User: How does this starting minibinder sit on its target, the IrrE N-terminal-like domain-containing protein from Lactococcus?

Target: MHYREIINETGIEVLWMPSEYFERGTYLPICSEFPNGAVAIRLNQTEDEIEFTFLHECGHILDGRILRKLTPPQLHIVNEGKANQFLIHNKVSEWVESHEGLQEYCTAERLCKYLSLNYNEYGGYAEREILNYINH

Starting binder: MTKLEKLKAEMIEKGYSKSDQKAAIFVVLSLNSKKADAEQFLRMAEEFSENGLTDIGKALRFYGLAVLEEENQ

Predicted complex (target, then binder):
Amino acid sequence: MHYREIINETGIEVLWMPSEYFERGTYLPICSEFPNGAVAIRLNQTEDEIEFTFLHECGHILDGRILRKLTPPQLHIVNEGKANQFLIHNKVSEWVESHEGLQEYCTAERLCKYLSLNYNEYGGYAEREILNYINH
Amino acid sequence: MTKLEKLKAEMIEKGYSKSDQKAAIFVVLSLNSKKADAEQFLRMAEEFSENGLTDIGKALRFYGLAVLEEENQ
Repeated sequence: MHYREIINETGIEVLWMPSEYFERGTYLPICSEFPNGAVAIRLNQTEDEIEFTFLHECGHILDGRILRKLTPPQLHIVNEGKANQFLIHNKVSEWVESHEGLQEYCTAERLCKYLSLNYNEYGGYAEREILNYINH
Repeated sequence: MTKLEKLKAEMIEKGYSKSDQKAAIFVVLSLNSKKADAEQFLRMAEEFSENGLTDIGKALRFYGLAVLEEENQ
């Protein structure tokens, strides 16, 4: 799903900012000022970098809707993992389809590398997503 | 009135666009979550102004001066 469609469906506010402060981007959870949450994305990124940043930060907002009952010490670690899983989930169809006729290159390791994710952490999830998409 | 409420009122009085008001509020909330001091707010205000986002810069400066006042108590 293209990230602009996600914006339209979720109502997440997107703000474009010049900032050394935010690195590539950041998010705010649902709050009174931003009833659907908000994502700030740094200017001067490529279209791919913008998409990956948005999907990652969007994952934080959506995951936060579910994780409010977790204990504080583990919350940030789980939240980052879920954000990156959301990124993988939303890119897997495009990844698989872009490798039509090149199936030997459609690997979880290359997908993780493409998304700038640690293969040792996310390879298992990425592989499951690829197989699920191919088989269904 | 909280500093954020004063900022919102100031932005309405100055006639800043709704988009700029939302951006300023976003930055304030983000910096507060990281416990930013007045210098960090004022530096961010300068960055926005230097990039042509003058109303957001002025809003952040207004808020940063309120933070500075509290720090000097």

Model: All structures and outcomes here are computed predictions, judged at the interface, rather than measurements. The binder's second helix lays Phe26 against a largely hydrophobic patch that includes target Leu15, Met17, Leu28, Phe34 and Ala40. Its third helix meets the target loop from Pro18 to Tyr21. Binder Lys8 and Lys22 form salt bridges with target Glu33 and Glu13, respectively.

User: What happens if binder Ile25 goes to Asn?

Model: The design is less likely to bind, by the model. Ile25 rests against target Glu33 and Phe34, and a polar amide probably covers that aromatic ring poorly. No reliable pose emerges.

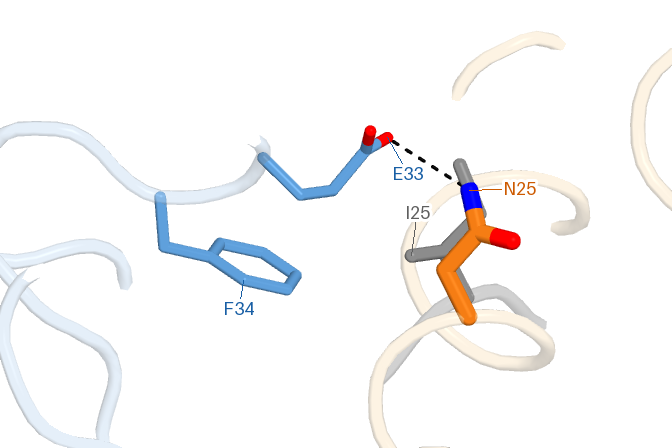
Ile25 to Asn near target Glu33 and Phe34, with the old side chain gray, the new orange and target residues blue. In every panel, a dashed line is a polar contact in that particular model; the text counts only contacts that most of the models share.

User: Lys22 to Leu, Phe26 to Val and Met44 to Trp?

Model: Predicted binding becomes far less likely, with no dependable pose. The replacements remove the charge pairing with target Glu13, shrink the central ring and add bulk beside target Tyr21. Any could contribute.

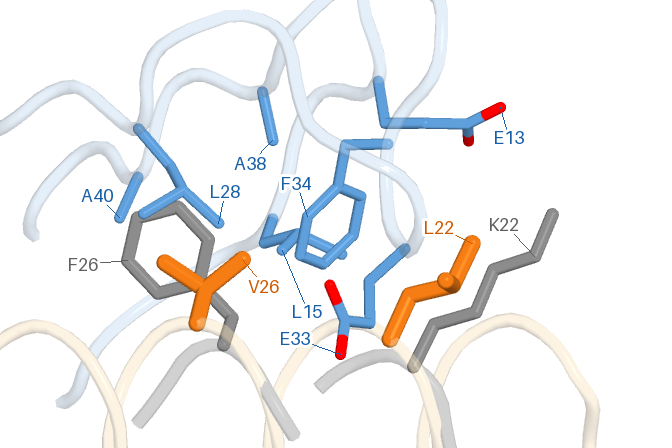
Phe26 to Val and Lys22 to Leu near target Glu13, Leu15 and Leu28.

User: Ser30 to Pro?

Model: The model rates binding less likely and cannot place the binder convincingly. Ser30 only grazes target Tyr21, Phe22, Thr26 and Leu28. Proline lacks a backbone NH and may distort the second helix.

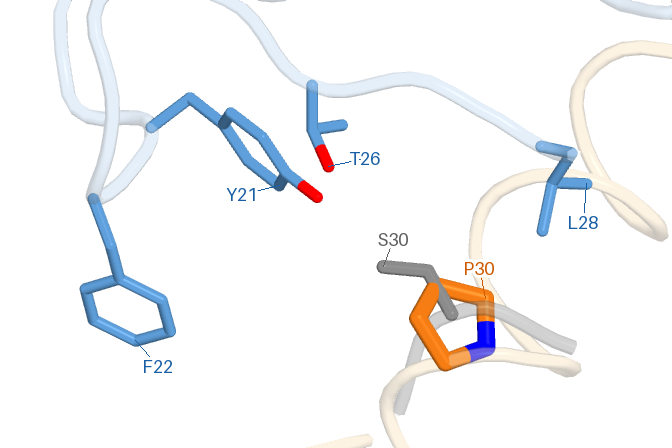
Ser30 to Pro near target Tyr21, Phe22, Thr26 and Leu28.

User: Lys22 to Ile, Phe26 to Val and Leu53 to Ile?

Model: This variant is far less likely to bind, by the model, and its pose is uncertain. Again the lysine's charge and the central ring disappear together, while the loop residue touching target Pro18 changes shape.

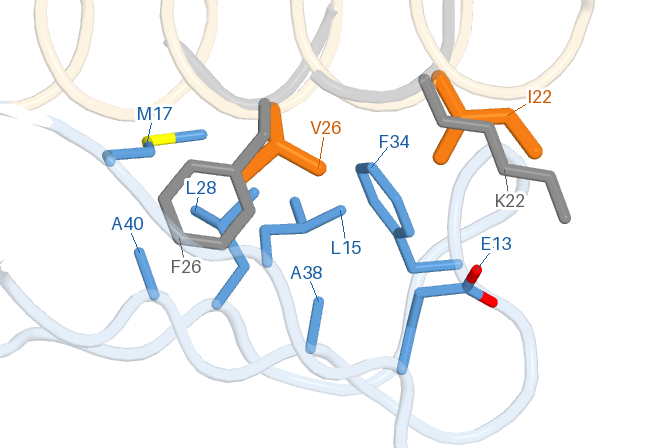
Phe26 to Val and Lys22 to Ile on the earlier pose, near target Glu13, Leu15 and Met17.

User: Ser30 to Ala?

Model: Binding is more likely, by the model, making this the current lead. Ala30 settles against target Phe22, as do binder Leu31 and Lys34, although binder Phe26 loses target Met17. Alanine favors helices and probably suits the aromatic neighbor better than a hydroxyl does.

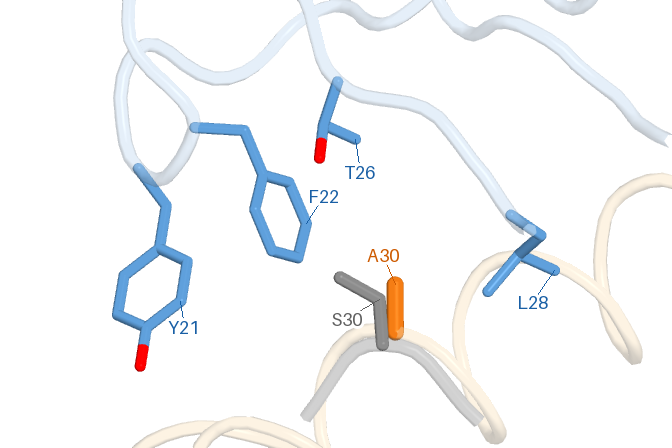
Ser30 to Ala near target Tyr21, Phe22, Thr26 and Leu28.

User: On that lead, Lys34 to Arg, Gln40 to Met and Glu47 to Gln?

Model: The predicted chance of binding falls. Arg34 keeps target Tyr21 and Phe22 and adds a hydrogen bond to target Thr26, while Met40 retains target Tyr21. Gln47, however, loses glutamate's hydrogen bond to target Ser19, a possible cause.

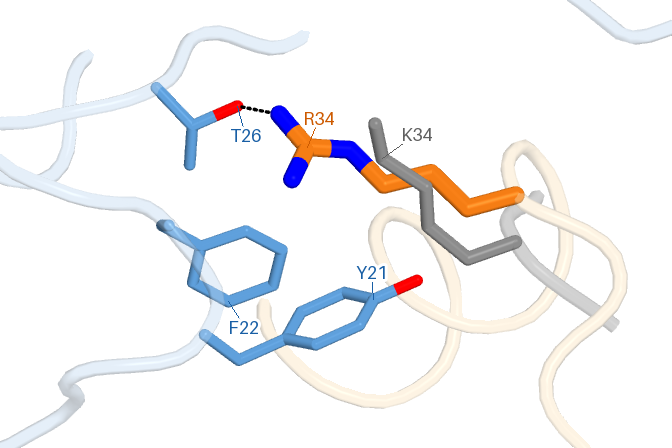
Lys34 to Arg near target Tyr21, Phe22 and Thr26.

User: Ile25 to Val, Leu29 to Val and Leu53 to Tyr?

Model: By the model, binding is much less likely. Val25 adds target Phe34 and Tyr53 keeps target Pro18, but Val29 loses target Glu33. Binder Leu31 and Lys34 also leave target Phe22, suggesting the helix sits less snugly.

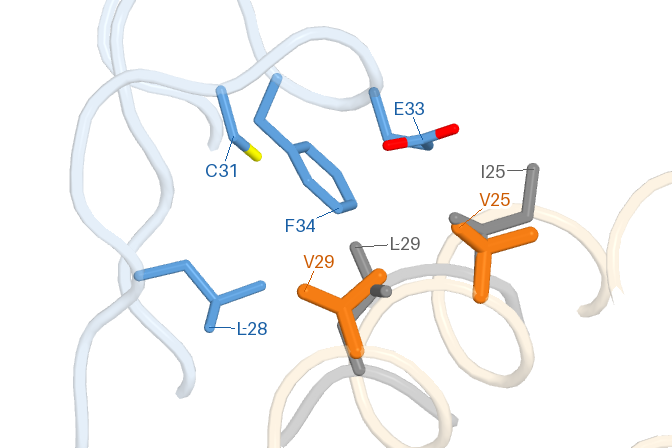
Leu29 to Val and Ile25 to Val near target Leu28, Glu33 and Phe34.

User: Ala23 to Leu, Ala30 to Tyr and Glu47 to Leu?

Model: Predicted binding is about as likely as before, so the current lead stays. Leu23 reaches target Leu15, and Tyr30 trades target Phe22 for Thr26 and a hydrogen bond to Glu23. Leu47 exchanges its bond to target Ser19 for contact with Glu20 and Tyr21. Gains and losses may cancel.

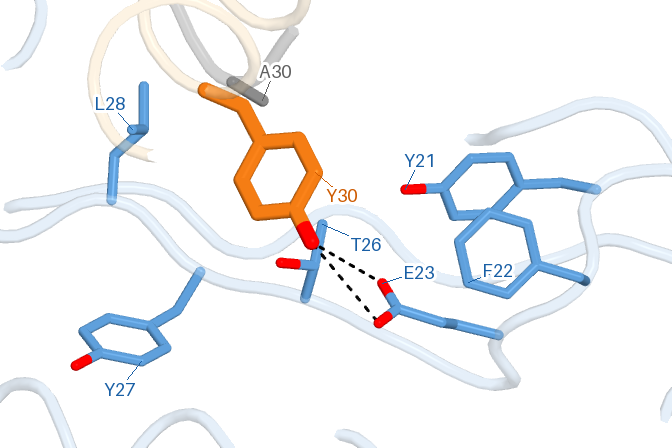
Ala30 to Tyr near target Phe22, Glu23 and Thr26.

User: Ile25 to Tyr, Phe26 to Val and Ala30 to Gln?

Model: The model makes binding far less likely and finds no trustworthy pose. Valine probably cannot fill Phe26's hydrophobic patch, but the larger residues beside target Glu33 and Phe22 could also interfere.

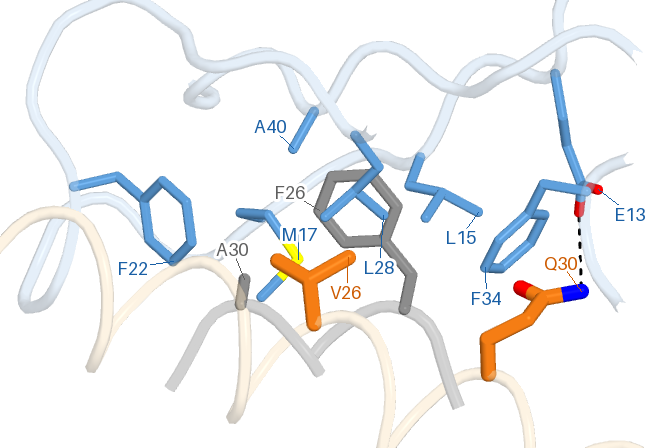
Phe26 to Val and Ala30 to Gln near target Leu15, Phe22 and Leu28.

User: Val27 to Leu, Met44 to Gln and Glu47 to Gln?

Model: This trial is less likely to bind, by the model. Leu27 adds target Tyr21, but Gln44 moves from target Ser19 and Tyr21 to Phe22, and Gln47 loses the hydrogen bond to target Ser19. Binder Leu31 and Lys34 release target Tyr21, suggesting a poorer fit along this loop.

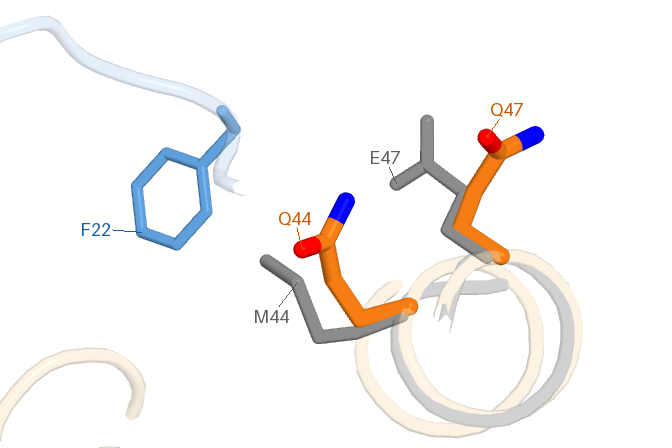
Met44 to Gln and Glu47 to Gln near target Phe22, with the old binder overlaid on the new pose.

User: Phe26 to Leu, Glu47 to Asn and Leu53 to Ile?

Model: The computed likelihood of binding drops sharply, leaving the pose unresolved. Leucine is hydrophobic but lacks phenylalanine's broad face, and the shorter Asn47 may not reach target Ser19. Their effects cannot be separated from the change beside target Pro18.

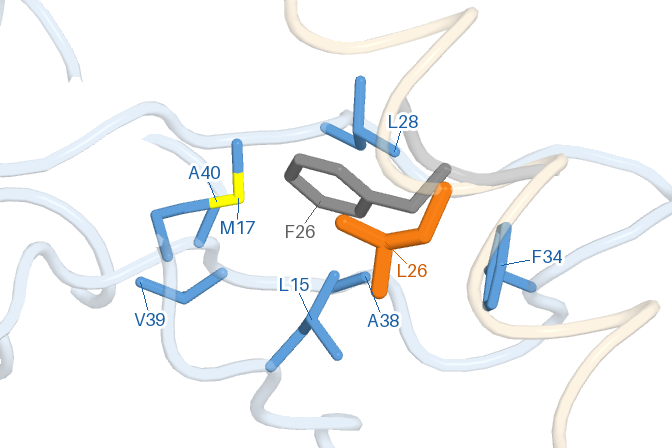
Phe26 to Leu near target Leu15, Met17, Leu28 and Phe34.

User: Binder Lys34 to Phe?

Model: That makes binding far less likely, by the model, with no credible pose. Lysine lies along target Tyr21 and Phe22. A rigid ring may fit there poorly compared with a flexible chain whose charged tip can reach water.

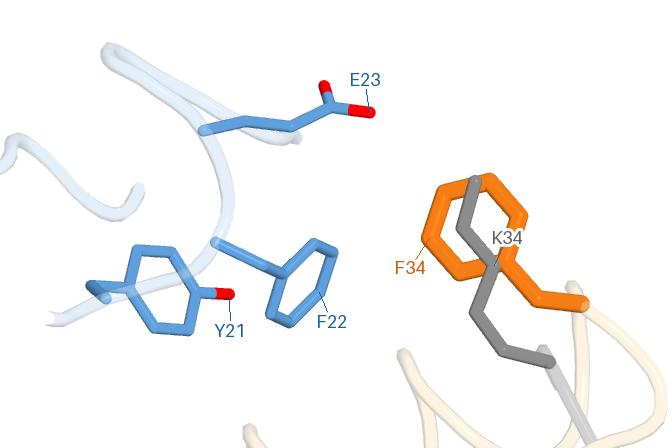
Lys34 to Phe near target Tyr21, Phe22 and Glu23.

User: Ala23 to Asn?

Model: Binding comes out less likely in the prediction. Both residues merely brush target Leu15, so the contacts offer little explanation.

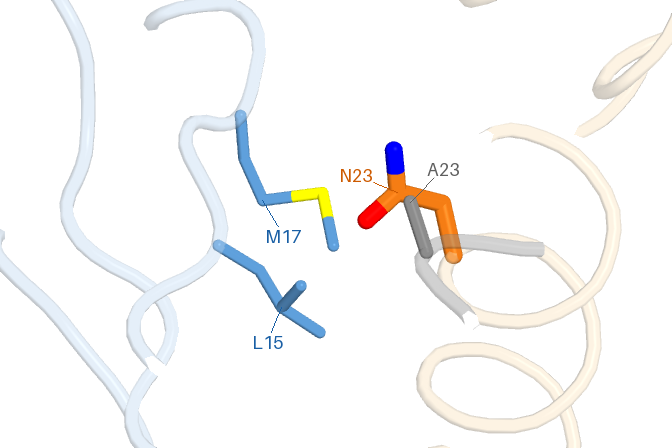
Ala23 to Asn near target Leu15 and Met17.

User: Met44 to Asn?

Model: The model judges this less likely to bind. Methionine leans on target Ser19 and Tyr21, which asparagine scarcely reaches. Binder Glu47 also loses its bond to target Ser19 and approaches target Glu20, where like charges may repel.

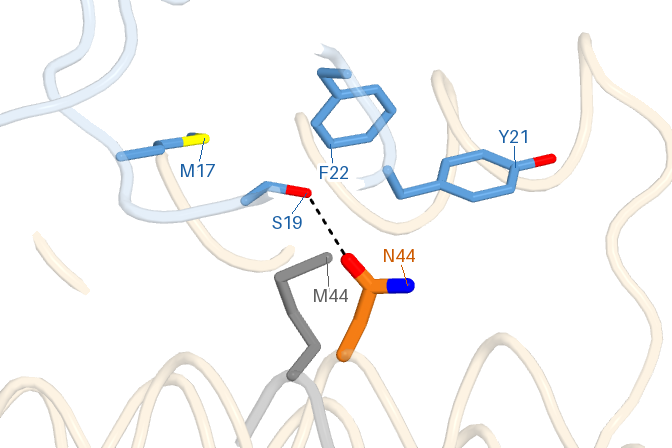
Met44 to Asn near target Ser19, Tyr21 and Phe22.

User: Ala30 to Ser, Glu47 to Ala and Asn51 to Lys?

Model: Together they leave the design less likely to bind, by the model. Ser30 hydrogen-bonds to target Tyr21, and Lys51 forms a salt bridge with target Glu20. Those gains apparently fail to offset losing Glu47's bond to target Ser19 and the packing around target Tyr21 and Phe22.

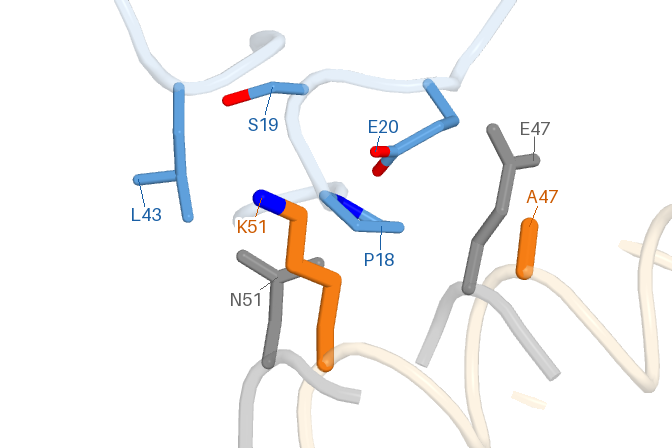
Asn51 to Lys and Glu47 to Ala near target Pro18, Ser19 and Glu20.

User: Ala23 to Asn, Ala24 to Val and Met44 to Ala?

Model: The model finds binding more likely, and all three enter the current lead. The pose shifts: Asn23 meets target Leu15 and hydrogen-bonds to the backbone of target Trp16, while Ala44 and binder Val27 contact target Pro18. Val24 makes no lasting contact, and binder Lys8 loses its salt bridge. Since Asn23 alone is unfavorable, the smaller residue 44 may permit a seating that suits it, though no trial isolates this.

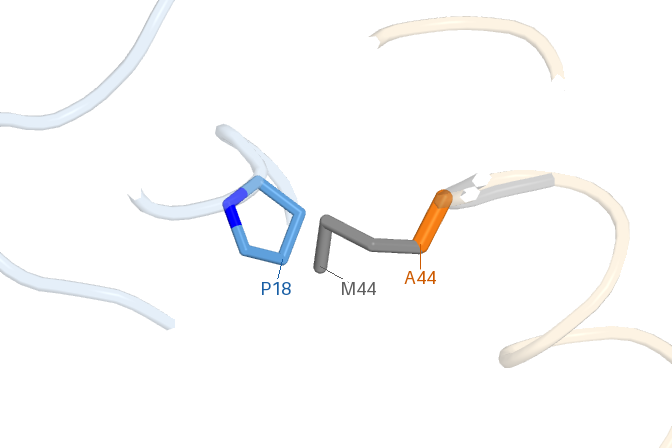
Met44 to Ala near target Pro18, with the old binder overlaid on the new pose.

User: From there, Lys22 to Asn, Asn23 to Asp and Val27 to Leu?

Model: Binding is far less likely, by the model, and the pose becomes unclear. Asn22 cannot keep the salt bridge to target Glu13, and Asp23 brings negative charge near that glutamate. Leu27 might also crowd target Pro18.

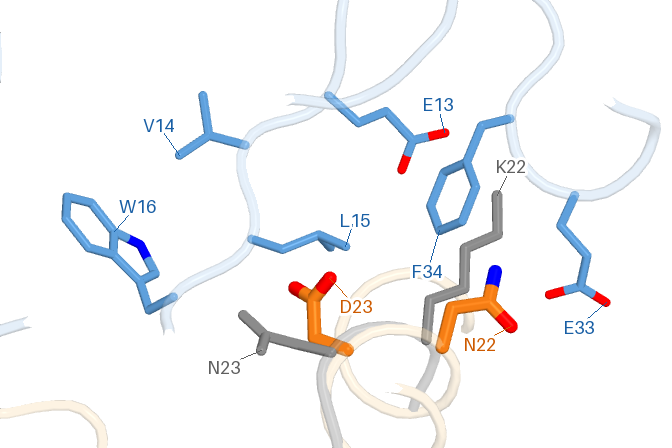
Lys22 to Asn and Asn23 to Asp on the earlier pose, near target Glu13, Leu15 and Trp16.

User: Lys35 to Glu?

Model: The prediction is that binding becomes much less likely. Neither loop residue touches the target consistently, but neighboring Lys34 loses a hydrogen bond to the backbone of target Tyr21. Reversing a charge near this acidic surface may act indirectly, though the contacts explain little.

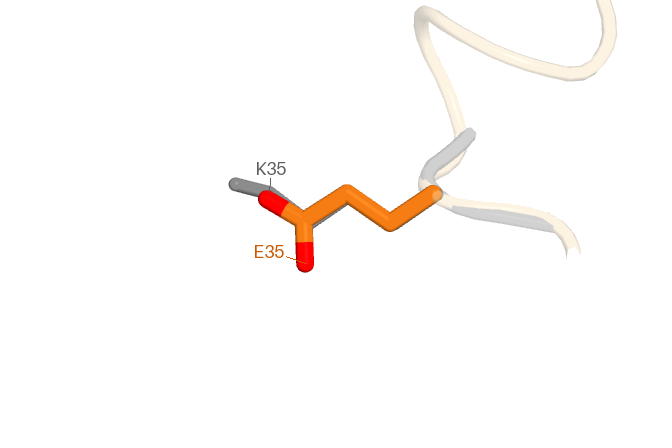
Lys35 to Glu, with the old binder overlaid on the new pose and no target residue close enough to draw.

User: Glu10 to Asp, Ala36 to Ser and Ser49 to Lys?

Model: The modelled chance of binding is essentially unchanged, and the current lead stands. None of these positions has a persistent target contact, before or after.

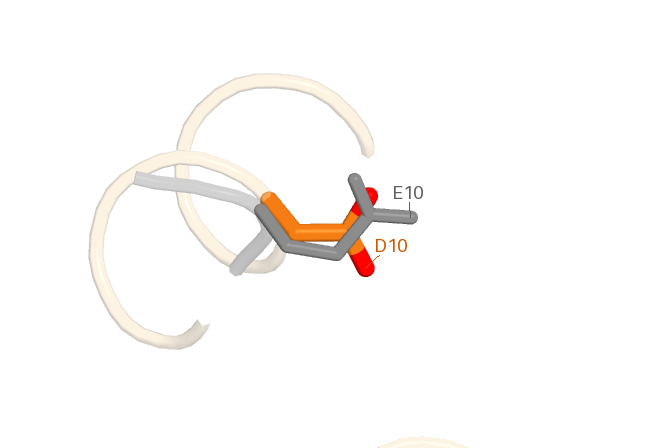
Glu10 to Asp, with no target residue close enough to draw.

User: Which design comes out best?

Model: The one carrying Ala23 to Asn, Ala24 to Val, Ser30 to Ala and Met44 to Ala. It is far more likely to bind than the start, by the model, and its interface is confidently predicted.

Final binder: MTKLEKLKAEMIEKGYSKSDQKNVIFVVLALNSKKADAEQFLRAAEEFSENGLTDIGKALRFYGLAVLEEENQ

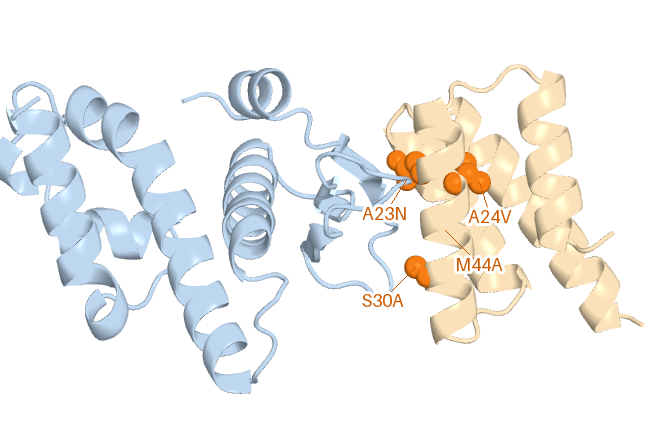
The final complex, with the target pale blue, the binder pale orange and the replaced side chains as orange spheres.

User: What does this target want from a binder?

Model: The predictions favor a broad aromatic ring at binder position 26, covering target Leu15, Met17, Leu28 and Ala40, and lysine at 22, pairing with target Glu13. Every trial replacing either fares far worse, though always alongside other replacements.

Around target Tyr21 and Phe22, they favor alanine at binder position 30, with Leu31 and flexible Lys34. Binder Ala44, Val27 and Phe48 meet target Pro18, while binder Glu47 hydrogen-bonds to target Ser19 and Asn44. Asparagine at binder position 23 is favored only in company with Val24 and Ala44.

The predictions discourage shrinking binder Phe26 or introducing proline at 30, phenylalanine at 34, glutamate at 35, or asparagine at 25 or 44. They also suggest that an added hydrogen bond or salt bridge is no assurance of improvement when existing contacts are lost.